# Redesigning a minibinder against a DUF5675 protein

Our target was a DUF5675 domain-containing protein from Prevotellaceae.

Target sequence: MTLSINQFYFSIFMEIIIYRRRFTRWGVDGTLVIKGTKVCNTIEHPERYLPAGDYEIAFVSIAKKSRKMPVILRKGQAVWEVGINSPCLKPGNGPMTLKYGCIILGKAVASGLVIHSQEYFDRLCERLRKASKKMECIKLRIIDWGSDDISIAF

Starting minibinder: MSEKLKKRFEKKQEAIKKLRKVQKEIADEIKSNNLDEEDEEELNKIFDEKAEEIIKNYLESLRQ

Co-folded model of the target and the binder:
């Protein structure tokens, strides 16, 4: 009995999609979706945001943090390459203190402004940690407005 | 635009100005003090409380 190498490479995924809806001086406003359902809103820094594309998320110990953080890995990046300036999902209320590529979760109340960020962040992290414990790969796809119809996202 | 719609828009813009002021104050505090994770979490809770009050006042003003 011989297994094909393609069958061996197929793995279970959890996929997070962020649809960037608006680019303003206040920030990049987005909607985070899992399996077609809106989970929360996102904000990114108006200038220092990641390129649109495909990433992976891994929980990594970072210096001075009390817990593992959901770091955003670019294609081919190894976990041991992660450092204090690596982009991650995080709580916050606005983007002006964000390091490069970080993404704030929450409930949007205006462009570049969310509330209840800690609640949304903790809830998403719990969901992602469950997937990680099941050995599911956590994929992140970031899509700029104009490449997809907003009605498809909700 | 009707006068009622114009007043609602102006009230909303005023509320957003207040929210952005609080957001900036918190961002300045974080930048100035090299705060740890626990301090940032506390500032975010304070932000949420102030924001909910501002939003509540805006919504109440629409009932008049």
């Amino acid at each position: 009995m011989t297994l094909s190498i393609n069958q061996f490479y197929f793995s279970i995924f959890m996929e997070i999609i962020i649809y960037r809806r608006r680019f303003t001086r206040w920030g990049v406003d987005g909607t985070l979706v899992i399996k077609g359902t809106k989970v929360c809103n996102t904000i990114e820094h108006p200038e220092r945001y990641l390129p649109a594309g495909d990433y992976e998320i891994a929980f990594v110990s970072i210096a001075k943090k009390s817990r593992k953080m959901p770091v955003i890995l670019r294609k081919g990046q190894a976990v041991w390459e992660v450092g204090i300036n690596s982009p991650c999902l995080k709580p916050g209320n606005g983007p002006m203190t964000l390091k490069y590529g970080c993404i704030i979760l929450g409930k949007a109340v205006a462009s570049g402004l969310v509330i209840h960020s800690q609640e949304y962040f903790d809830r998403l992290c719990e969901r992602l940690r469950k997937a990680s414990k099941k050995m599911e790969c956590i994929k992140l796809r970031i899509i700029d407005w104009g490449s997809d119809d907003i009605s498809i996202a909700f | 635009m009707s006068e009622k719609l114009k007043k609602r828009f102006e009230k909303k813009q005023e509320a957003i100005k207040k929210l952005r002021k609080v957001q900036k104050e918190i961002a300045d505090e974080i930048k100035s003090n090299n705060l740890d994770e626990e301090d940032e979490e506390e500032l975010n809770k304070i932000f949420d409380e102030k924001a909910e009050e501002i939003i509540k006042n805006y919504l109440e003003s629409l009932r008049q």

Every structure and outcome here came from computational prediction, and none was confirmed by experiment.

## 1. R20E

We began with R20E, on the binder's first helix. In summary, predicted binding went sharply downward.

The binder's Arg20 had rested against target Trp26 and formed a hydrogen bond with the backbone of target Ser111. With glutamate there, the binder could no longer be placed with confidence. Arginine can lie across an aromatic ring and donate hydrogen bonds, whereas a charged glutamate is poorly suited to either job, which may explain the loss. The starting design remained the parent sequence, the best so far and the basis for the next variant.

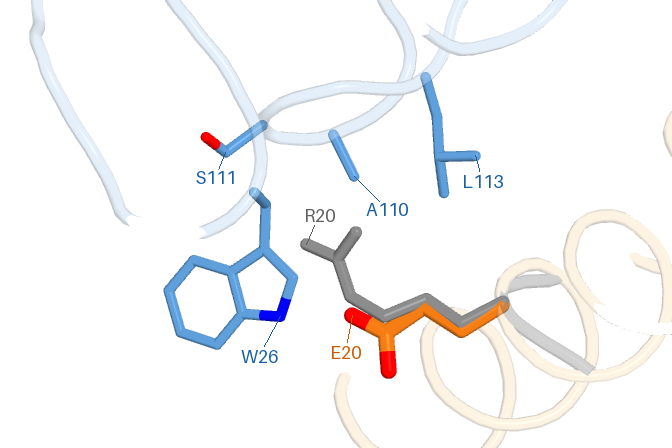
R20E beside target Trp26, Ser111 and Leu113, with the old side chain in gray, the new one in orange and target residues in blue. Each close-up shows one of several predicted models, with close polar atoms joined by dashes; only those that persist from model to model count as bonds in the text.

## 2. K31W

Benchmarked against the parent sequence, the K31W variant ranked about equally for predicted binding.

Lys31, further along the binder's first helix, had leaned on target Thr97, while the tryptophan found no lasting partner. The large ring apparently added nothing, and the lysine's contact seemed to be worth little. The change was not kept.

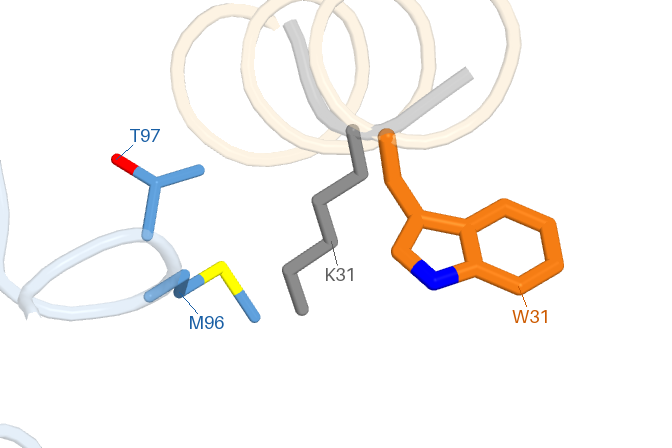
K31W with target Met96 and Thr97.

## 3. A27V and F47R

So, A27V with F47R versus the parent sequence: the variant was predicted to bind far more weakly.

Binder position 27 merely traded a glancing contact with target Thr97 for one with Met96. On the second helix, binder Phe47 had packed against target Asn93 and Leu113, and arginine kept only Asn93. Binder Gln23 also lost its hydrogen bond to the backbone of target Gly112. A charge on a partly hydrophobic surface was a plausible cause, but the two changes came together, so neither could take the blame alone. Both were dropped.

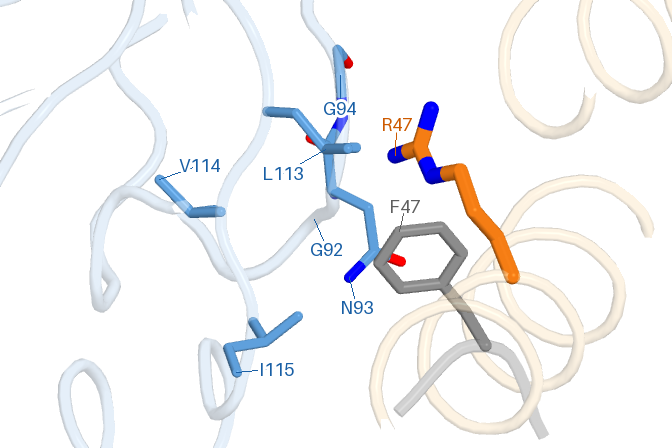
F47R with target Asn93, Leu113 and Ile115.

## 4. L19W

Basically, L19W pushed predicted binding a long way down.

Leu19, on the binder's first helix, had sat against target Leu113, one aliphatic side chain on another. The variant gave no reliable arrangement of the complex, so we had no new contacts to read. Since tryptophan is also hydrophobic, the likely trouble was its size and rigid shape. Leucine stayed.

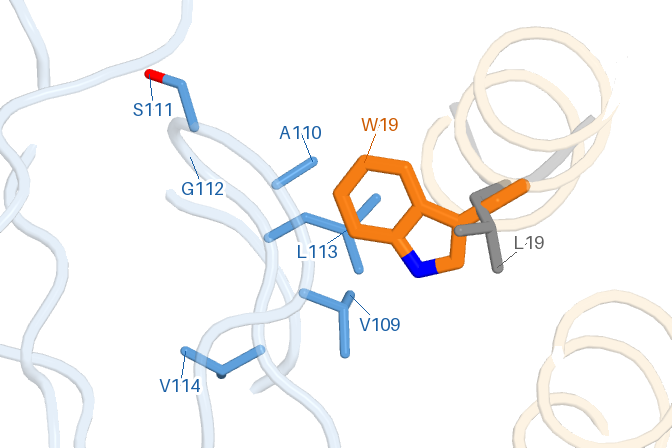
L19W, with the variant laid onto the parent's pose, near target Val109, Ala110 and Leu113.

## 5. E41Q and I55V

For E41Q with I55V, the prediction against the parent sequence came back worse.

Both changes lay on the binder's second helix. Glu41 had packed against target Gln118, whereas glutamine only grazed that residue and target Pro91. Binder Ile55 had brushed target Val109 and Ile115, and the shorter valine held no consistent contact. Either loosening could have mattered, and this variant could not separate them. Neither change was carried forward.

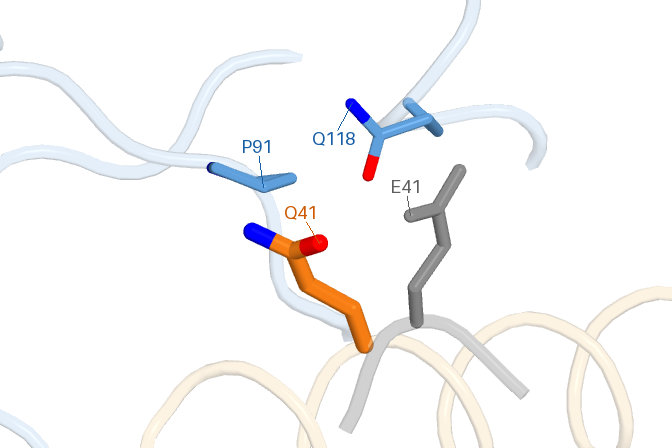
E41Q with target Pro91 and Gln118.

## 6. E37Q

The short version for E37Q: predicted binding showed no real movement.

Glu37, on the binder's second helix, had hydrogen-bonded to both the side chain and backbone of target Ser66. Glutamine gave that up and only skimmed target Arg67 and Met69. Hydrogen bonds to a loop may be worth little when water can replace them. The parent sequence stood.

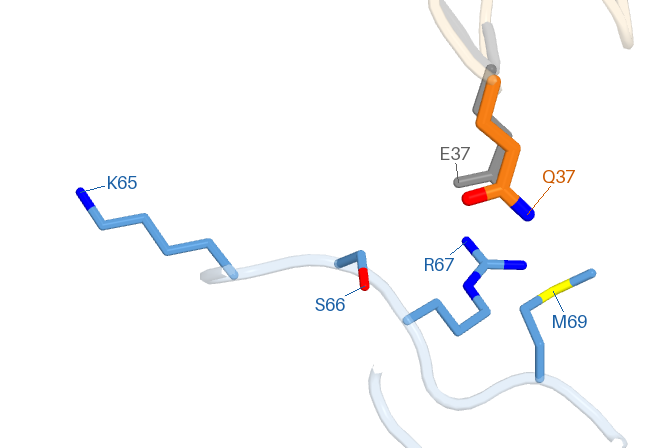
E37Q with target Ser66, Arg67 and Met69.

## 7. E41Q

Set against the parent sequence, E41Q on its own ranked about level for predicted binding.

The binder's new glutamine lay against target Gln118 as the glutamate had, so the negative charge appeared dispensable. That pointed back to I55V as the likelier problem in variant 5, although an effect of the combination remained possible. Glu41 was retained.

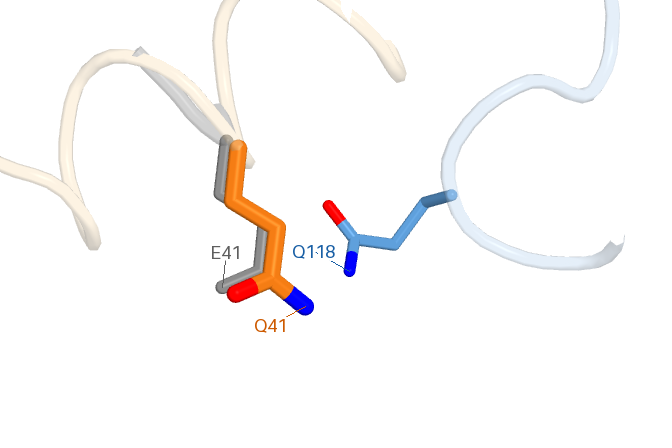
E41Q beside target Gln118.

## 8. R20H and K31L

So, R20H with K31L versus the parent sequence: the variant was predicted to bind more tightly.

Binder His20 preserved the packing against target Trp26 and the hydrogen bond to the Ser111 backbone, and it also reached target Leu113. Binder Leu31 met target Thr97, as lysine had. Elsewhere, binder Gln23 exchanged its bonds to the backbone of target Asn93 and Gly112 for one to the Asn93 side chain. Binder Asp48 gained packing against target Ile115, while binder Glu52 lost its packing against target His116.

A compact ring that can donate a hydrogen bond may have suited the space by target Trp26 and Leu113, but neither change was tested alone, so the gain belonged to the pair. This variant became the parent sequence.

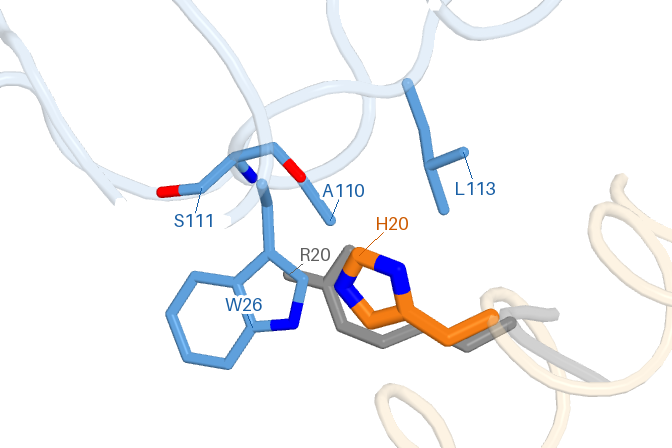
R20H with target Trp26, Ser111 and Leu113.

## 9. N44Y

Basically, N44Y moved predicted binding nowhere.

Asn44, on the binder's second helix, had touched target Gly92 and hydrogen-bonded to Asn93. Tyrosine lost that bond but spread across target Pro91, Gly92 and Asn93, and binder Glu41 picked up a salt bridge with target Arg67. The gains and the loss may simply have cancelled. The change was left behind.

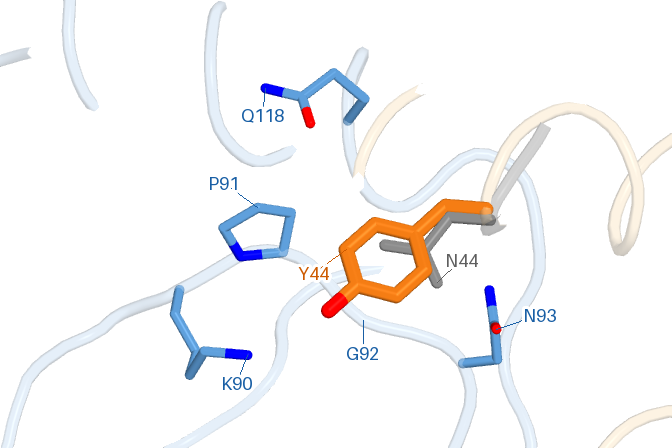
N44Y with target Pro91, Gly92 and Asn93.

## 10. F47E

For F47E, the computed verdict against the parent sequence was far worse.

In this parent, binder Phe47 lay against target Asn93 and Ile115. Glutamate kept hold of Asn93, even adding a hydrogen bond, but let go of Ile115. Binder Gln23 and Asn44 both lost their own hydrogen bonds to target Asn93, although Gln23 regained its bond to the target's Gly112 backbone. Binder Ala27 also came away from target Met96.

Here position 47 changed alone, and the result suggested that a polar contact could not replace its hydrophobic packing, a reading that also fitted the arginine in variant 3. Phenylalanine stayed.

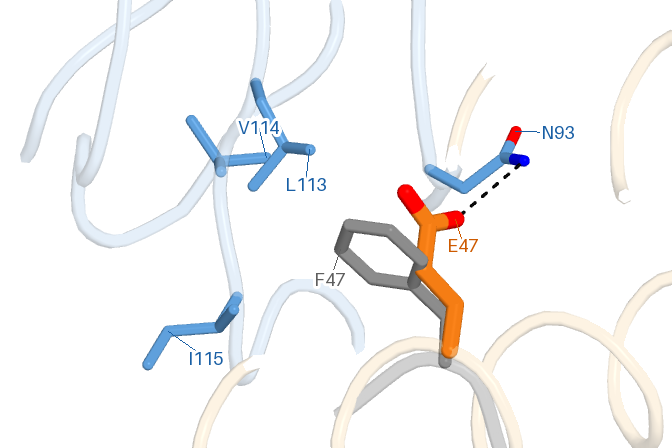
F47E with target Asn93, Leu113 and Ile115.

## 11. Q23Y

To sum up Q23Y, the direction of predicted binding was upward.

Gln23, on the binder's first helix, had hydrogen-bonded to target Asn93 and nestled against Asn93, Gly94, Met96 and Leu113. Tyrosine kept that packing, extended it to target Pro95, and hydrogen-bonded instead to the backbone of Gly94 and Met96. Target Asn93 now took a hydrogen bond from binder Asp48 in place of binder Asn44, which shifted its packing from target Gly92 to Asn93.

Tyrosine probably suited this loop because it offered both a broad ring to lie against and a hydroxyl for the exposed backbone. Q23Y joined R20H and K31L in the parent sequence.

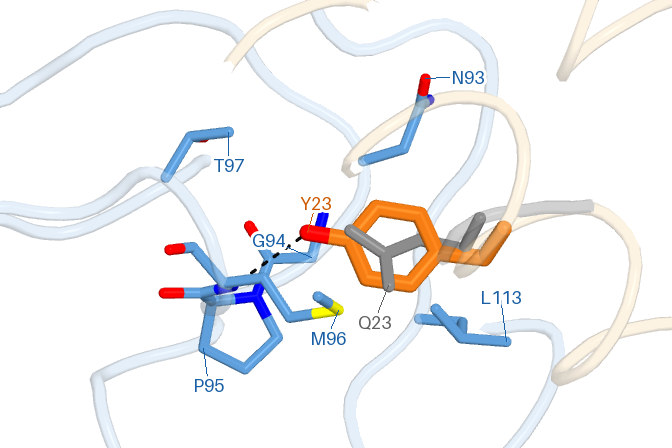
Q23Y with target Asn93, Gly94, Pro95, Met96 and Leu113.

## 12. I30Q

Benchmarked against this new parent sequence, I30Q ranked about the same for predicted binding.

Binder Ile30 had pressed on target Thr97, which glutamine scarcely reached. Meanwhile, binder Lys12 and Ile16 gained packing against target Phe154, with Lys12 also bonding to its backbone. Those distant gains may have offset the loss, or the Thr97 contact may have mattered little. The change was not adopted.

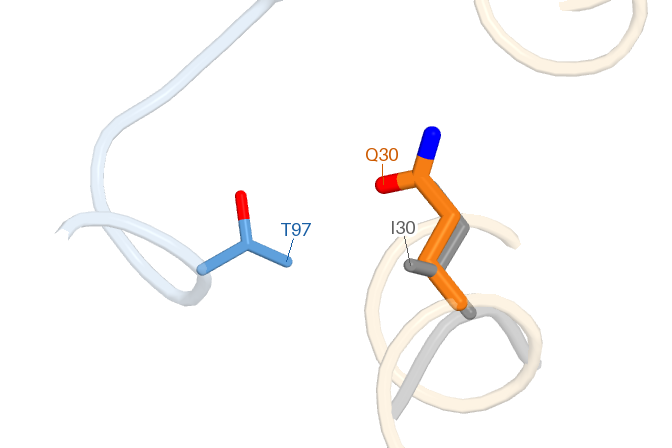
I30Q beside target Thr97.

## 13. Y58F

So, Y58F versus the parent sequence: the two were expected to bind about equally.

Tyr58, late in the binder's second helix, had rested on target Phe154. Without the hydroxyl, the ring made no persistent contact with the target, which suggested that this aromatic pairing contributed little. The parent sequence kept its tyrosine.

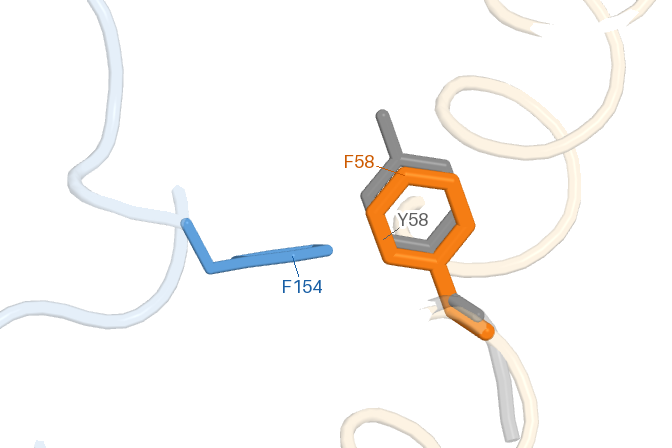
Y58F beside target Phe154.

## 14. N44Q

Essentially, N44Q left predicted binding where it was.

Binder Asn44 now packed only against target Asn93, and the longer glutamine also reached Pro91 and Gly92. As with tyrosine earlier, covering more of this stretch of the target brought no evident benefit, so the position seemed tolerant. Asparagine remained.

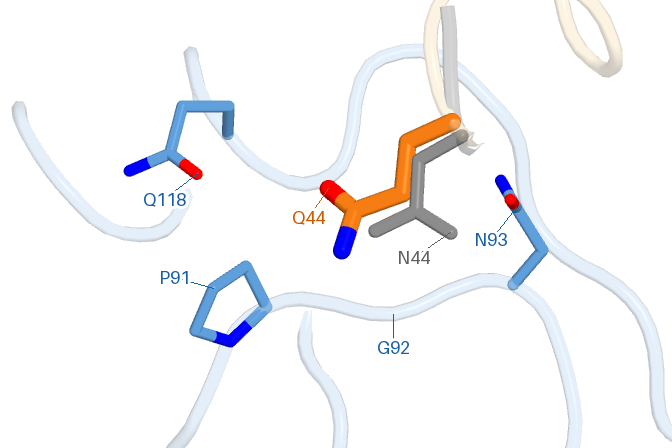
N44Q with target Pro91, Gly92 and Asn93.

## 15. E37D and R63K

For E37D with R63K, the prediction came back roughly equivalent to the parent sequence.

Binder Glu37 had hydrogen-bonded to target Ser66, whereas aspartate settled against target Lys65 and formed a salt bridge with it. Binder Glu40 also gained a salt bridge, to target Lys90. At binder position 63, neither arginine nor lysine engaged the target consistently. Charge pairs in water often barely repay the cost of forming them, which may be what happened here. Neither change was kept.

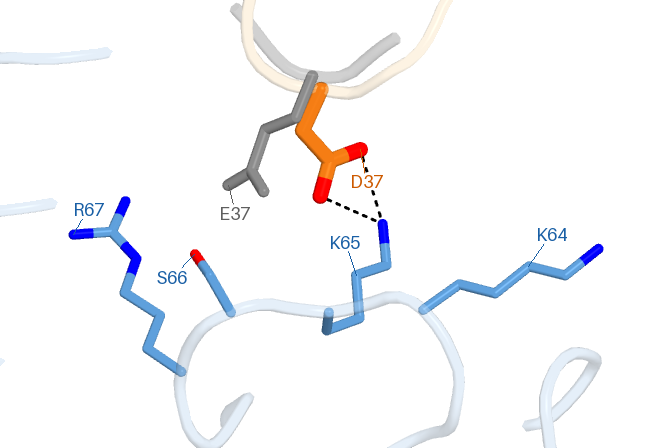
E37D with target Lys65, Ser66 and Arg67.

## 16. Y23L and F47Y

In brief, Y23L with F47Y sent predicted binding steeply downward.

Binder Leu23 lacked tyrosine's hydrogen bonds to the backbone of target Gly94 and Met96, and its packing shifted to target Trp26, Gly94 and Gly112. Binder Tyr47 only brushed target Asn93, where phenylalanine had covered Asn93, Leu113 and Ile115. Binder His20 lost target Leu113, and binder Lys24 lost target Met96. New packing, from binder Leu19 onto target Ala110 and Leu113 and from binder Ile26 onto target Asn93, did not make up the difference.

Leucine could not bond to the loop, and a hydroxyl at position 47 may have been unwelcome on a hydrophobic surface. Either or both could have been responsible, and both changes were discarded.

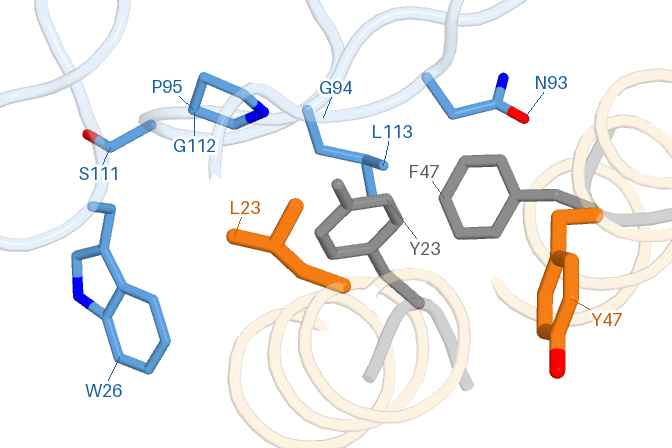
Y23L and F47Y with target Trp26, Asn93, Gly94, Gly112 and Leu113.

## 17. E41N and A51E

Compared with the parent sequence, the variant carrying E41N and A51E ranked far lower for predicted binding.

Binder Glu41 had lain against target Gln118, and binder Ala51 had just reached target Ile115. The variant's placement was too uncertain to interpret. A larger, charged side chain beside that isoleucine was the natural suspect, especially as position 41 had tolerated glutamine. But asparagine is shorter than glutamine, and neither change was tried alone. The parent sequence was unchanged.

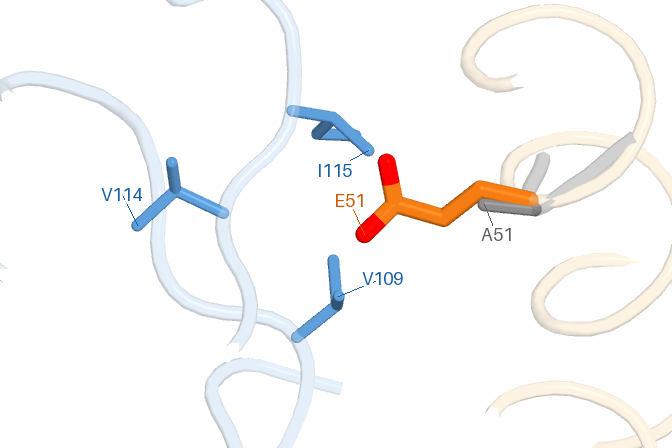
A51E, with the variant laid onto the parent's pose, near target Val109, Val114 and Ile115.

## 18. K24L

So, K24L versus the parent sequence: predicted binding was much the same.

Binder Lys24 had leaned on target Met96. Leucine turned to target Trp26 instead, and binder Ala27 also lost its packing against Met96. It looked like an even trade between two hydrophobic surfaces, and the change was not retained.

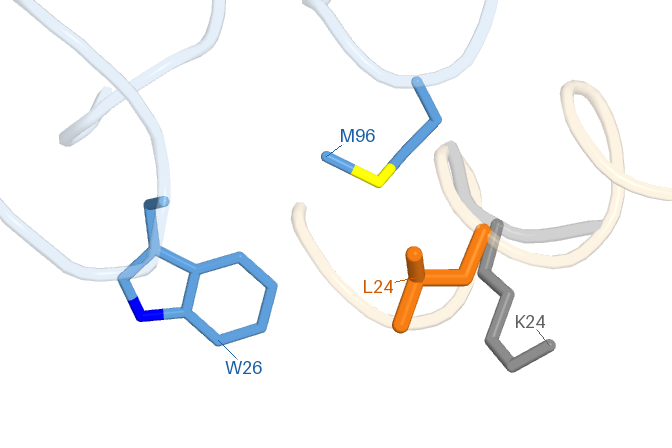
K24L with target Trp26 and Met96.

## What this target wanted from a binder

The best design overall was variant 11, which carried R20H, Q23Y and K31L and ranked far above the starting design for predicted binding, with a confidently modelled interface.

Final sequence: MSEKLKKRFEKKQEAIKKLHKVYKEIADEILSNNLDEEDEEELNKIFDEKAEEIIKNYLESLRQ

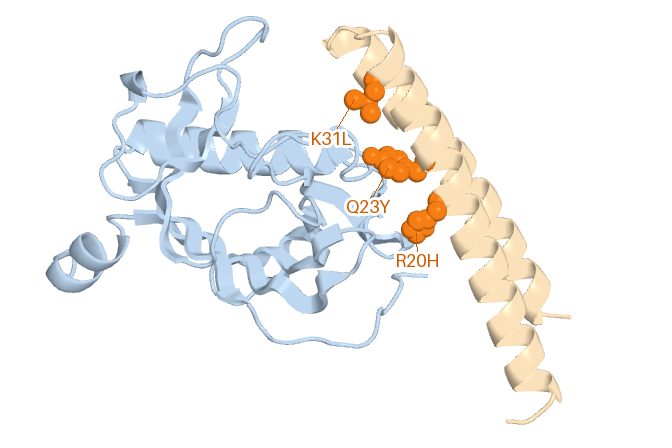
The whole final complex, with the target in pale blue, the binder in pale orange and the side chains changed by R20H, Q23Y and K31L as orange spheres.

The predictions favored a binder centred on the target's loop from Asn93 to Met96 and on the nearby hydrophobic side chains of Trp26, Leu113 and Ile115. At binder position 23 they favored tyrosine, with its ring along the loop and its hydroxyl bonded to the backbone. At position 20 they favored a side chain that could pack against target Trp26 and hydrogen-bond to the Ser111 backbone: arginine served, and histidine did better when it arrived with Leu31. At position 47 they favored phenylalanine, and at position 19 leucine over the bulkier tryptophan. Less directly, they supported keeping binder Ala51 small and uncharged and retaining Ile55, which ended up against target Val109 and Phe154. Binder Asp48 and Glu52 supplied hydrogen bonds around target Asn93 and His116, but were never varied.

Binder positions 24, 30, 31, 37, 41, 44, 58 and 63 each accepted a substitution with little predicted effect, and extra salt bridges or broader packing at position 44 brought no clear gain. What the predictions disfavored most clearly was negative charge at binder position 20 or 47 and tryptophan at 19. From paired changes, they also cautioned against arginine or tyrosine at 47, glutamate at 51, and giving up the tyrosine at 23.